Design review of a minibinder against a HicB family antitoxin

The starting design was a helical minibinder of 94 residues that lay with its second and third helices across the strands, loops and one helix of its target, a type II toxin-antitoxin system HicB family antitoxin from Burkholderiales. All structures and binding effects described here were computed, and none was measured.

Target sequence, possibly one domain of the protein: MNLNAVIERDLATGLLVGSVPGNPGAHTQGESIEKVRTSLAEVNELLLEEGALQPESEFIATTMLAVA

Starting binder sequence: MKKKELLEELERRRRRRLRHLSRRSRNSFNFQARLVFKVAEVIKSMKNPKLKEKFYKLIKKHIKETIKDFLKNEKEAKKLIEIIDELFDELLNQ

On the binder's second helix, Phe31 and Leu35 rested on the target's strands, Gln32 hydrogen-bonded to target Gln29, and Arg34 formed a salt bridge with target Asp10. On its third helix, Leu51, Phe55 and Leu58 covered a stretch of the target helix that included Val43, Leu46 and Leu47. Binder Lys54, Lys61 and Glu65 paired with target Glu50, Glu42 and Lys35, respectively.

Judged against the starting design, methionine in place of Leu35 on the second helix was predicted to improve binding. Leucine had touched target His27 and Gln29, whereas methionine touched only His27. Binder Lys38 also left His27, and binder Asp69 no longer sat near the like charge of target Glu31. A flexible, unbranched side chain may fit this strand more easily, though the contacts do not clearly explain the gain. Met35 was carried forward.

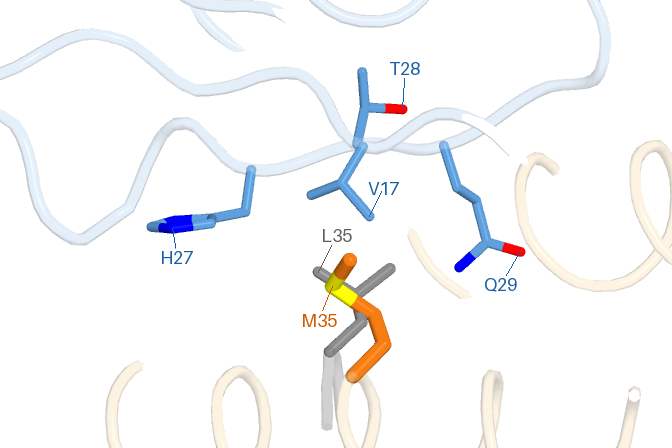
Methionine in place of Leu35 near target Val17, His27, Thr28 and Gln29, with the old side chain gray, the new one orange and target residues blue. Each close-up shows one of several predicted models, with close polar atoms joined by dashes; the text counts only contacts that most of the models share.

Aspartate in place of Asn27, leucine in place of Phe31 and tyrosine in place of Phe55 together raised predicted binding over the best design so far. Asp27 settled against target Ala12, which asparagine had only grazed. Leu31 kept the contacts with target Asp10, Leu15 and Val17 but gave up Gln29. On the third helix, Tyr55 lost phenylalanine's contact with target Leu46 and added a hydrogen bond to the backbone of target Gly25. A tyrosine hydroxyl suits an exposed loop backbone, but no mutation could be credited individually. All three were kept.

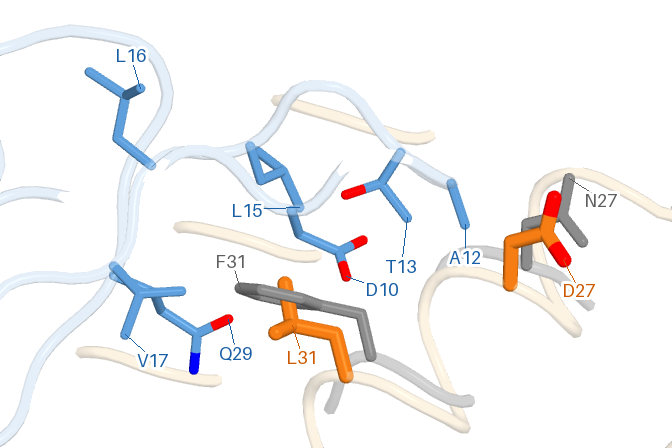
Leucine in place of Phe31 and aspartate in place of Asn27, beside target Asp10, Ala12, Leu15, Val17 and Gln29.

With asparagine in place of Asp27, phenylalanine in place of Leu58 and valine in place of Thr66, the binder was predicted to hold the target about as firmly as the best design so far. Asn27 still touched target Ala12, and Phe58 covered target Glu42, Val43 and Leu46 as leucine had. Val66 lost threonine's contact with target Leu15 and its hydrogen bond to the target Gln29 backbone, which binder His62 bonded to instead. Binder Lys61 and His62 both let go of target Glu42. These exchanges appeared to balance, and none was kept.

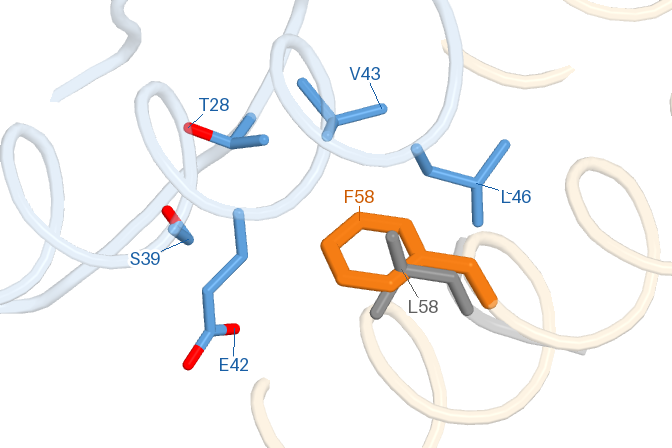
Phenylalanine in place of Leu58, with target Thr28, Ser39, Glu42, Val43 and Leu46.

Isoleucine in place of Lys38 was likely a wash for predicted binding relative to the best design so far. Lysine had hardly reached target His27, and isoleucine lay against it. That extra nonpolar contact from the second helix was apparently too little to matter, and Lys38 stayed.

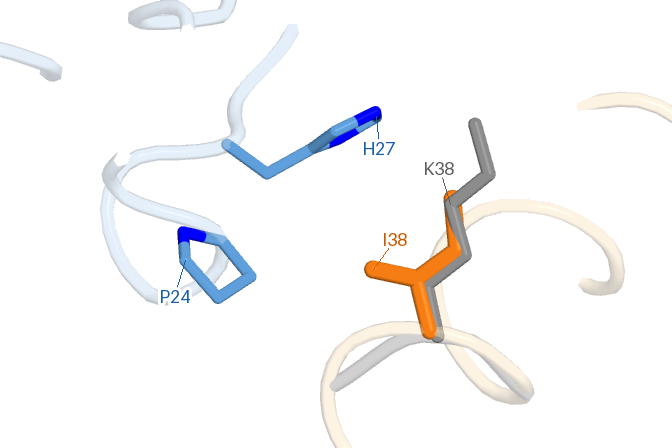
Isoleucine in place of Lys38, near target Pro24 and His27.

Judged against the best design so far, aspartate in place of Lys3 with leucine in place of Ser28 made essentially no difference to predicted binding. Position 3, on the first helix, had no lasting target contact in either form. Ser28 had brushed target Thr13, and leucine merely brushed Thr13 and Leu15, probably too lightly to bury much surface. Neither mutation was retained.

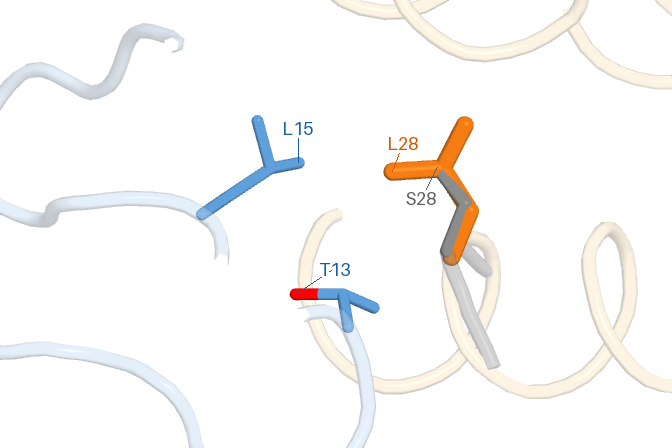
Leucine in place of Ser28, near target Thr13 and Leu15.

Asparagine in place of His62 and valine in place of Thr66, both on the third helix, brought predicted binding below the best design so far. Histidine had touched target Ser39 and hydrogen-bonded to Glu42, while asparagine met target Thr28 and bonded to the Gln29 backbone. Val66 kept its contacts with target Leu15 and Gln29 but had no hydroxyl for threonine's hydrogen bond. Because valine had been tolerated in an earlier combination, suspicion fell on the loss of the histidine ring, which may fill this space better. Both mutations were dropped.

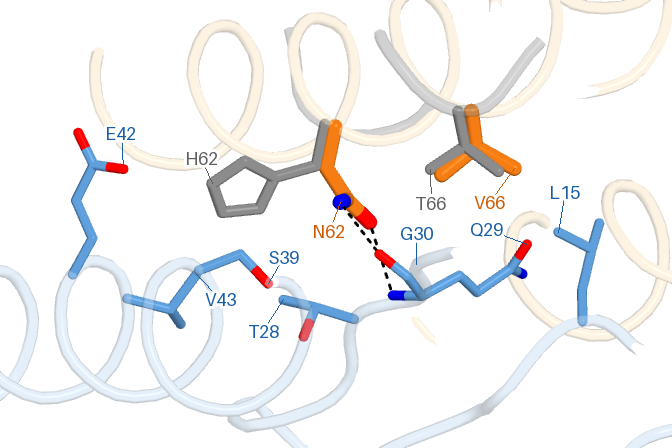
Asparagine in place of His62 and valine in place of Thr66, among target Leu15, Thr28, Gln29, Ser39 and Glu42.

With arginine in place of Lys54 and aspartate in place of Glu90, the modelled binder held the target about as firmly as the best design so far. Arg54 still lay on target Leu46 and traded the salt bridge with target Glu50 for one with Glu49, so either long, positive side chain seemed to serve. Position 90, on the fourth helix, remained outside the interface. Neither change was adopted.

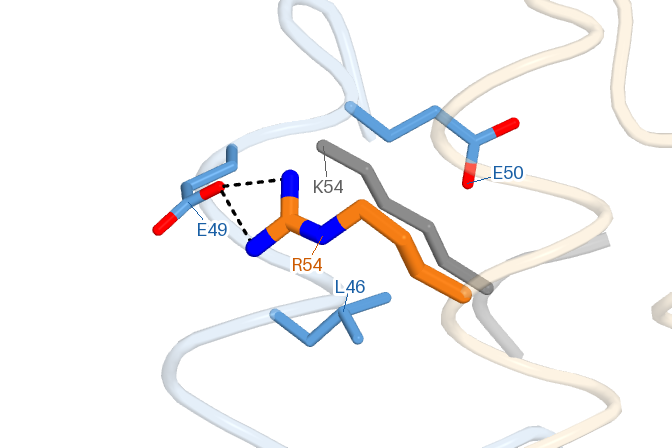
Arginine in place of Lys54, with target Leu46, Glu49 and Glu50.

Phenylalanine in place of Ile59 was likely a setback, with weaker predicted binding than the best design so far. Isoleucine had skimmed target His27 and Val43 from the third helix, and phenylalanine skimmed only His27. Such faint contacts do not explain the loss, although the ring may have been awkward to accommodate. Ile59 stayed.

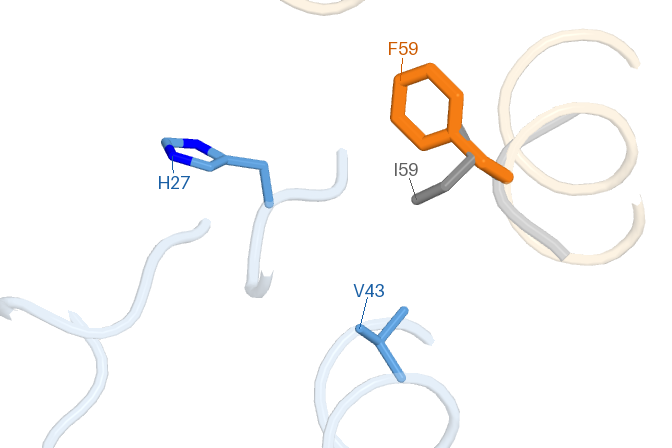
Phenylalanine in place of Ile59, near target His27 and Val43.

Judged against the best design so far, tyrosine in place of Lys54 with tryptophan in place of Tyr55 was predicted to diminish binding greatly. Tyr54 kept target Leu46 but lost the salt bridge to Glu50. Trp55 lay on target Val43, Leu46 and Leu47, abandoning Gly25 and its backbone hydrogen bond. Binder Lys61 also lost its salt bridge to target Glu42. The added hydrophobic contact seemingly could not repay the lost polar interactions, though the two mutations' shares were unknown. Both were discarded.

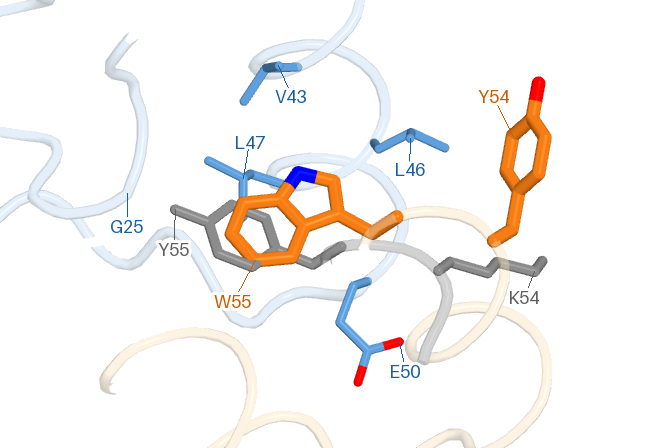
Tryptophan in place of Tyr55 and tyrosine in place of Lys54, with target Gly25, Val43, Leu46, Leu47 and Glu50.

Glutamate in place of Asp27 left predicted binding level with the best design so far. Aspartate had rested on target Ala12, while the longer glutamate only grazed Ala12 and Thr13. This loop contact at the edge of the interface therefore seemed to contribute little. Asp27 remained.

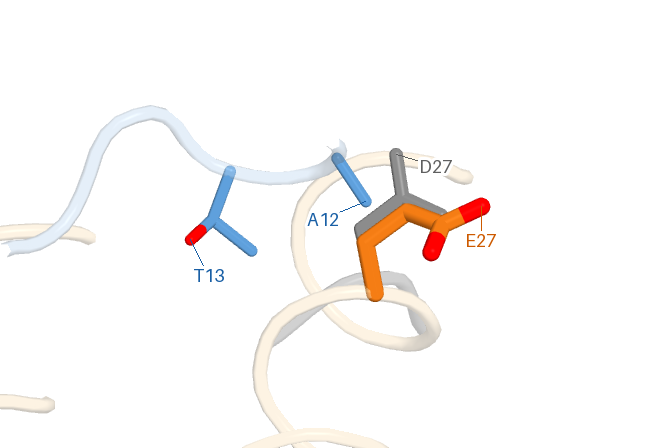
Glutamate in place of Asp27, beside target Ala12 and Thr13.

With threonine in place of Met35 and arginine in place of Leu58, the binder was predicted to hold the target less firmly than the best design so far. Methionine, which in that design lay on target Thr28 and Gln29, gave way to hydrogen bonds with target His27 and Gln29. Arg58 lost target Val43 and formed a salt bridge with Glu42, while binder Lys61 lost its own. Both mutations exchanged nonpolar cover for polar bonds, which must compete with water, and either could have caused the decline. Neither was kept.

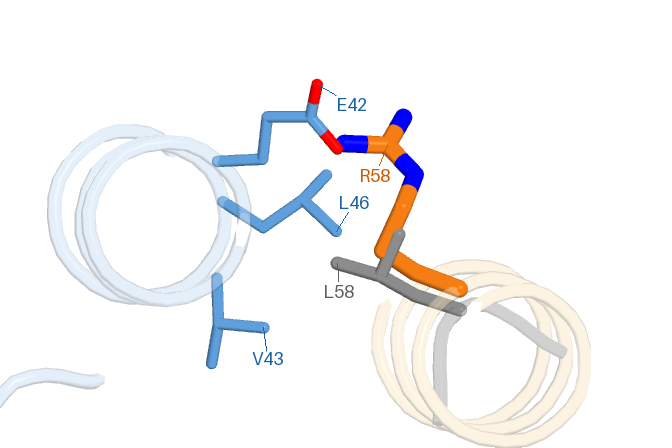
Arginine in place of Leu58, with target Glu42, Val43 and Leu46.

Serine in place of Asp27 with glutamine in place of Leu58 was likely a step back in predicted binding from the best design so far. Ser27 only brushed target Ala12 and Thr13. Gln58 hydrogen-bonded to target Glu42 but gave up leucine's packing on Glu42, Val43 and Leu46, and the salt bridge from binder Lys61 disappeared. Since position 27 had tolerated other residues, uncovering the target helix was the more plausible cause. The pair was dropped.

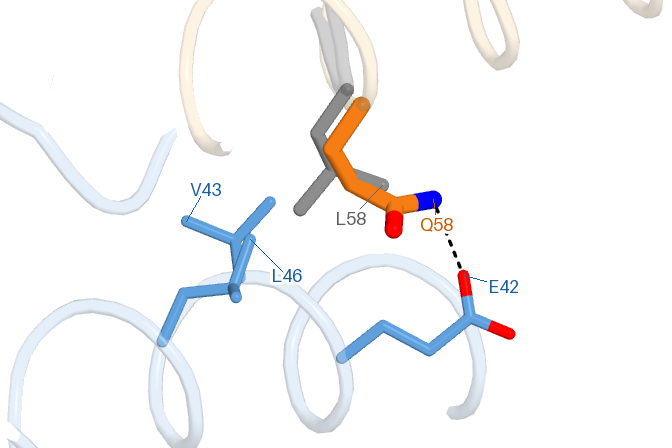
Glutamine in place of Leu58, with target Glu42, Val43 and Leu46.

Judged against the best design so far, tyrosine in place of Arg34, phenylalanine in place of Leu51 and histidine in place of Glu65 diminished predicted binding. Tyr34 lost the salt bridge to target Asp10 and found no replacement. Phe51 extended leucine's contacts with target Leu46 and Glu50 to Leu47 and Ala52. His65 lost what had become a faint contact with target Lys35. The missing salt bridge was a reasonable suspect, but the effect of the larger ring at position 51 could not be separated. None was carried forward.

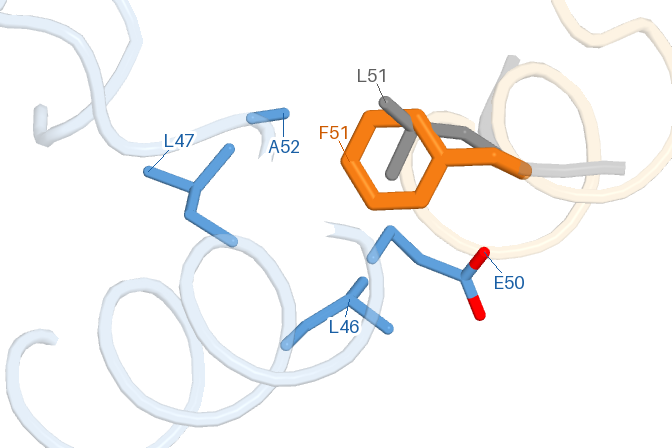
Phenylalanine in place of Leu51, with target Leu46, Leu47, Glu50 and Ala52.

Histidine in place of Lys54, tyrosine in place of Leu58 and tyrosine in place of Phe70 took predicted binding down from the best design so far. His54 kept target Leu46 but lost the Glu50 salt bridge. Tyr58 preserved leucine's packing and added hydrogen bonds to target Glu42 and the Ser39 backbone, while binder Lys61 and His62 lost their bonds to Glu42. Tyr70 touched target Thr13 and Leu15 as phenylalanine had. Losing the charge at position 54 may again have hurt, as may burying a hydroxyl at 58. All three were set aside.

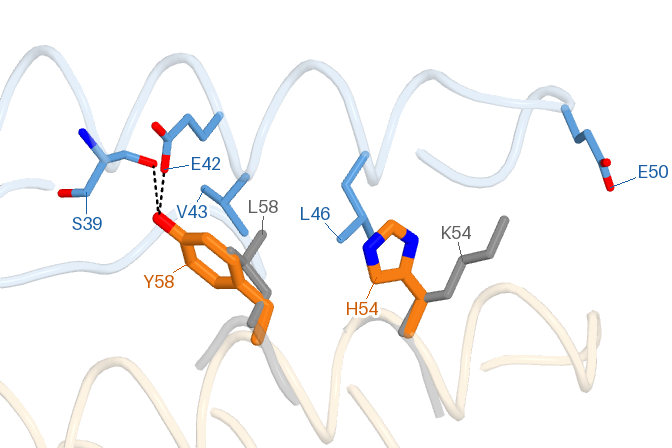
Tyrosine in place of Leu58 and histidine in place of Lys54, with target Ser39, Glu42, Val43, Leu46 and Glu50.

With isoleucine in place of Lys38 and tryptophan in place of Val39, the binder was predicted to hold the target more firmly than the best design so far. Valine had made no steady contact from the second helix, but tryptophan reached target His27, lying against it and hydrogen-bonding to its backbone. Ile38 also met His27. Binder Met35 gained target Val17 and left Gln29, His62 shifted from target Ser39 toward Thr28 and the Gln29 backbone, and Lys61 lost its salt bridge. As Ile38 alone had been neutral, the gain probably came from tryptophan, perhaps with help from its neighbor. Its indole can both cover a strand and donate a hydrogen bond. Both mutations were kept.

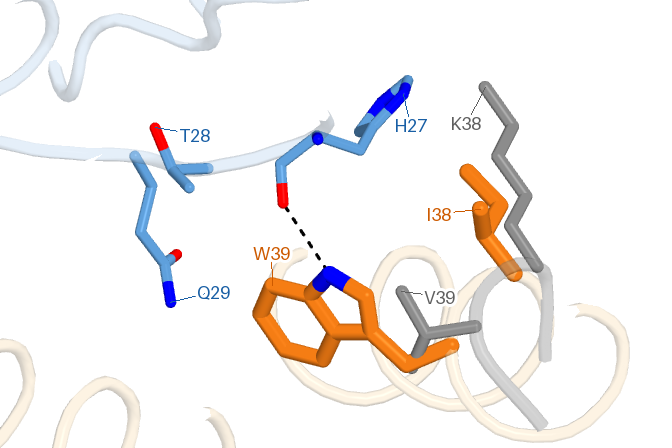
Tryptophan in place of Val39 and isoleucine in place of Lys38, with target His27, Thr28 and Gln29.

Glutamate in place of Asp27 with phenylalanine in place of Leu31 was likely a setback for predicted binding against the new best design so far. Glu27 again only grazed the target loop at Ala12. Leu31 had been touching target Asp10 and Leu15, and phenylalanine added Val17 and Gln29, but binder Met35 lost target His27 and Thr28. Glutamate alone had been harmless earlier, which suggested that the ring disturbed the neighboring packing. Neither mutation was retained.

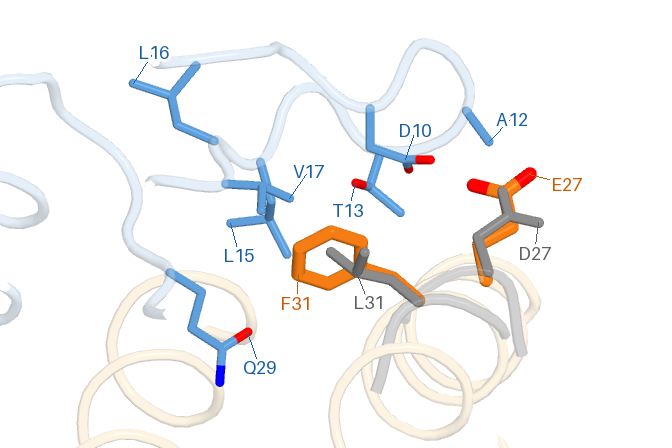
Phenylalanine in place of Leu31 and glutamate in place of Asp27, beside target Asp10, Ala12, Leu15, Val17 and Gln29.

Judged against the best design so far, arginine in place of Leu51 sharply diminished predicted binding. Arginine stayed against target Glu50 and hydrogen-bonded to its backbone, but lost leucine's contact with target Leu46. Binder Tyr55, which had regained Leu46, lost it too. Even beside an acidic residue, this position appeared to need a hydrophobic side chain to cover the target helix. Leu51 stayed.

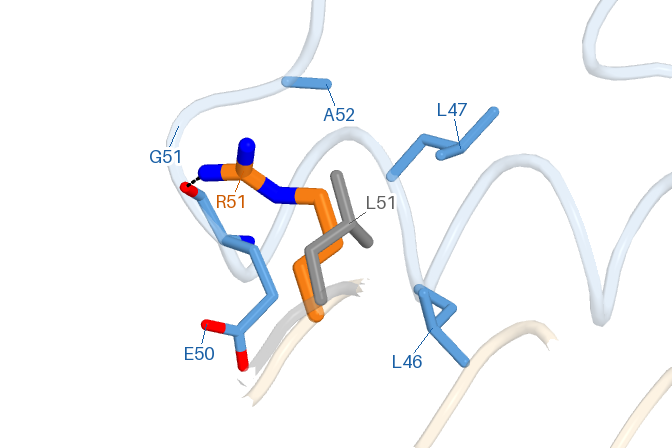
Arginine in place of Leu51, with target Leu46, Leu47, Glu50 and Ala52.

Proline in place of Met35 lowered predicted binding relative to the best design so far. Methionine had spanned target Val17, His27 and Thr28, whereas proline reached only His27. Binder Ile38 slid from His27 to target Pro24, which binder Val42 lost. Proline is short and lacks the backbone amide hydrogen that a helix uses, so it probably both reduced the packing and strained the second helix. Met35 was retained.

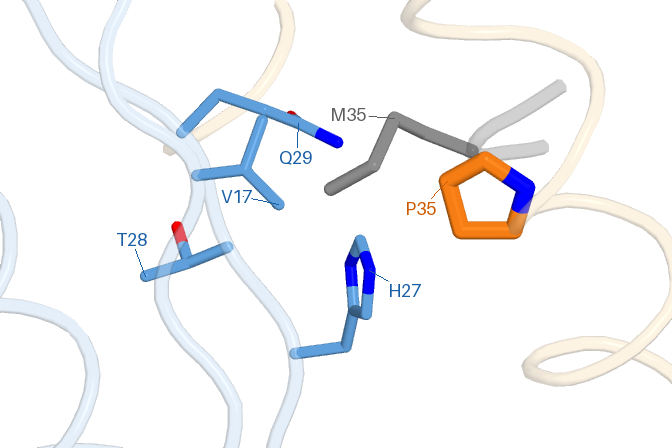
Proline in place of Met35, with target Val17, His27, Thr28 and Gln29.

The best design overall therefore carried Asp27, Leu31, Met35, Ile38, Trp39 and Tyr55. Its predicted binding was far better than that of the starting design, and its interface was modelled with confidence.

Final binder sequence: MKKKELLEELERRRRRRLRHLSRRSRDSFNLQARMVFIWAEVIKSMKNPKLKEKYYKLIKKHIKETIKDFLKNEKEAKKLIEIIDELFDELLNQ

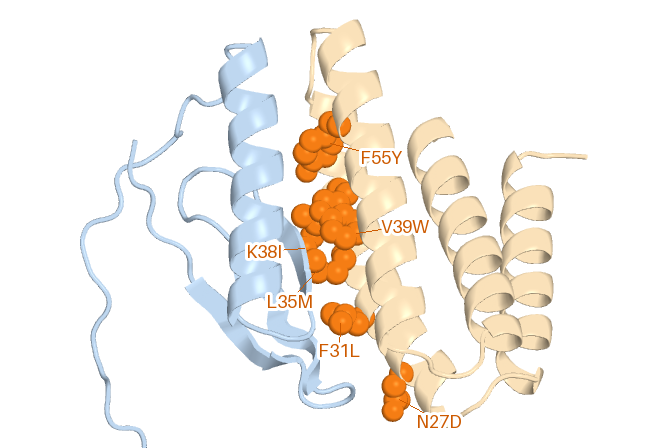
The final complex, with the target pale blue, the binder pale orange and side chains that differ from the start shown as orange spheres.

Against the target's strands, the predictions favored closely fitting, largely nonpolar side chains: binder Leu31 on target Asp10 and Leu15, Met35 across target Val17, His27 and Thr28, and Trp39, accompanied by Ile38, on target His27. Against the target helix, they favored leucine at binder position 51 over target Leu46 and a hydrophobic residue at 58 over target Val43, where leucine served and phenylalanine appeared tolerable.

The favored designs surrounded this core with polar interactions. Binder Trp39, Tyr55 and His62 bonded to the target backbone at His27, Gly25 and Gln29, respectively. Binder Arg34 paired with target Asp10, and lysine or arginine at 54 with target Glu50 or Glu49, although support for these charges came only from combined mutations. Binder positions 3, 27, 28 and 90 seemed to matter little.

The predictions argued most directly against arginine at binder position 51, proline at 35 and phenylalanine at 59. Less certainly, they disfavored polar residues at 35 or 58, phenylalanine at 31, asparagine at 62, and tyrosine at 54 combined with tryptophan at 55. Extra bulk or hydrogen bonds tended to be favored when they added to the existing packing and disfavored when they displaced it.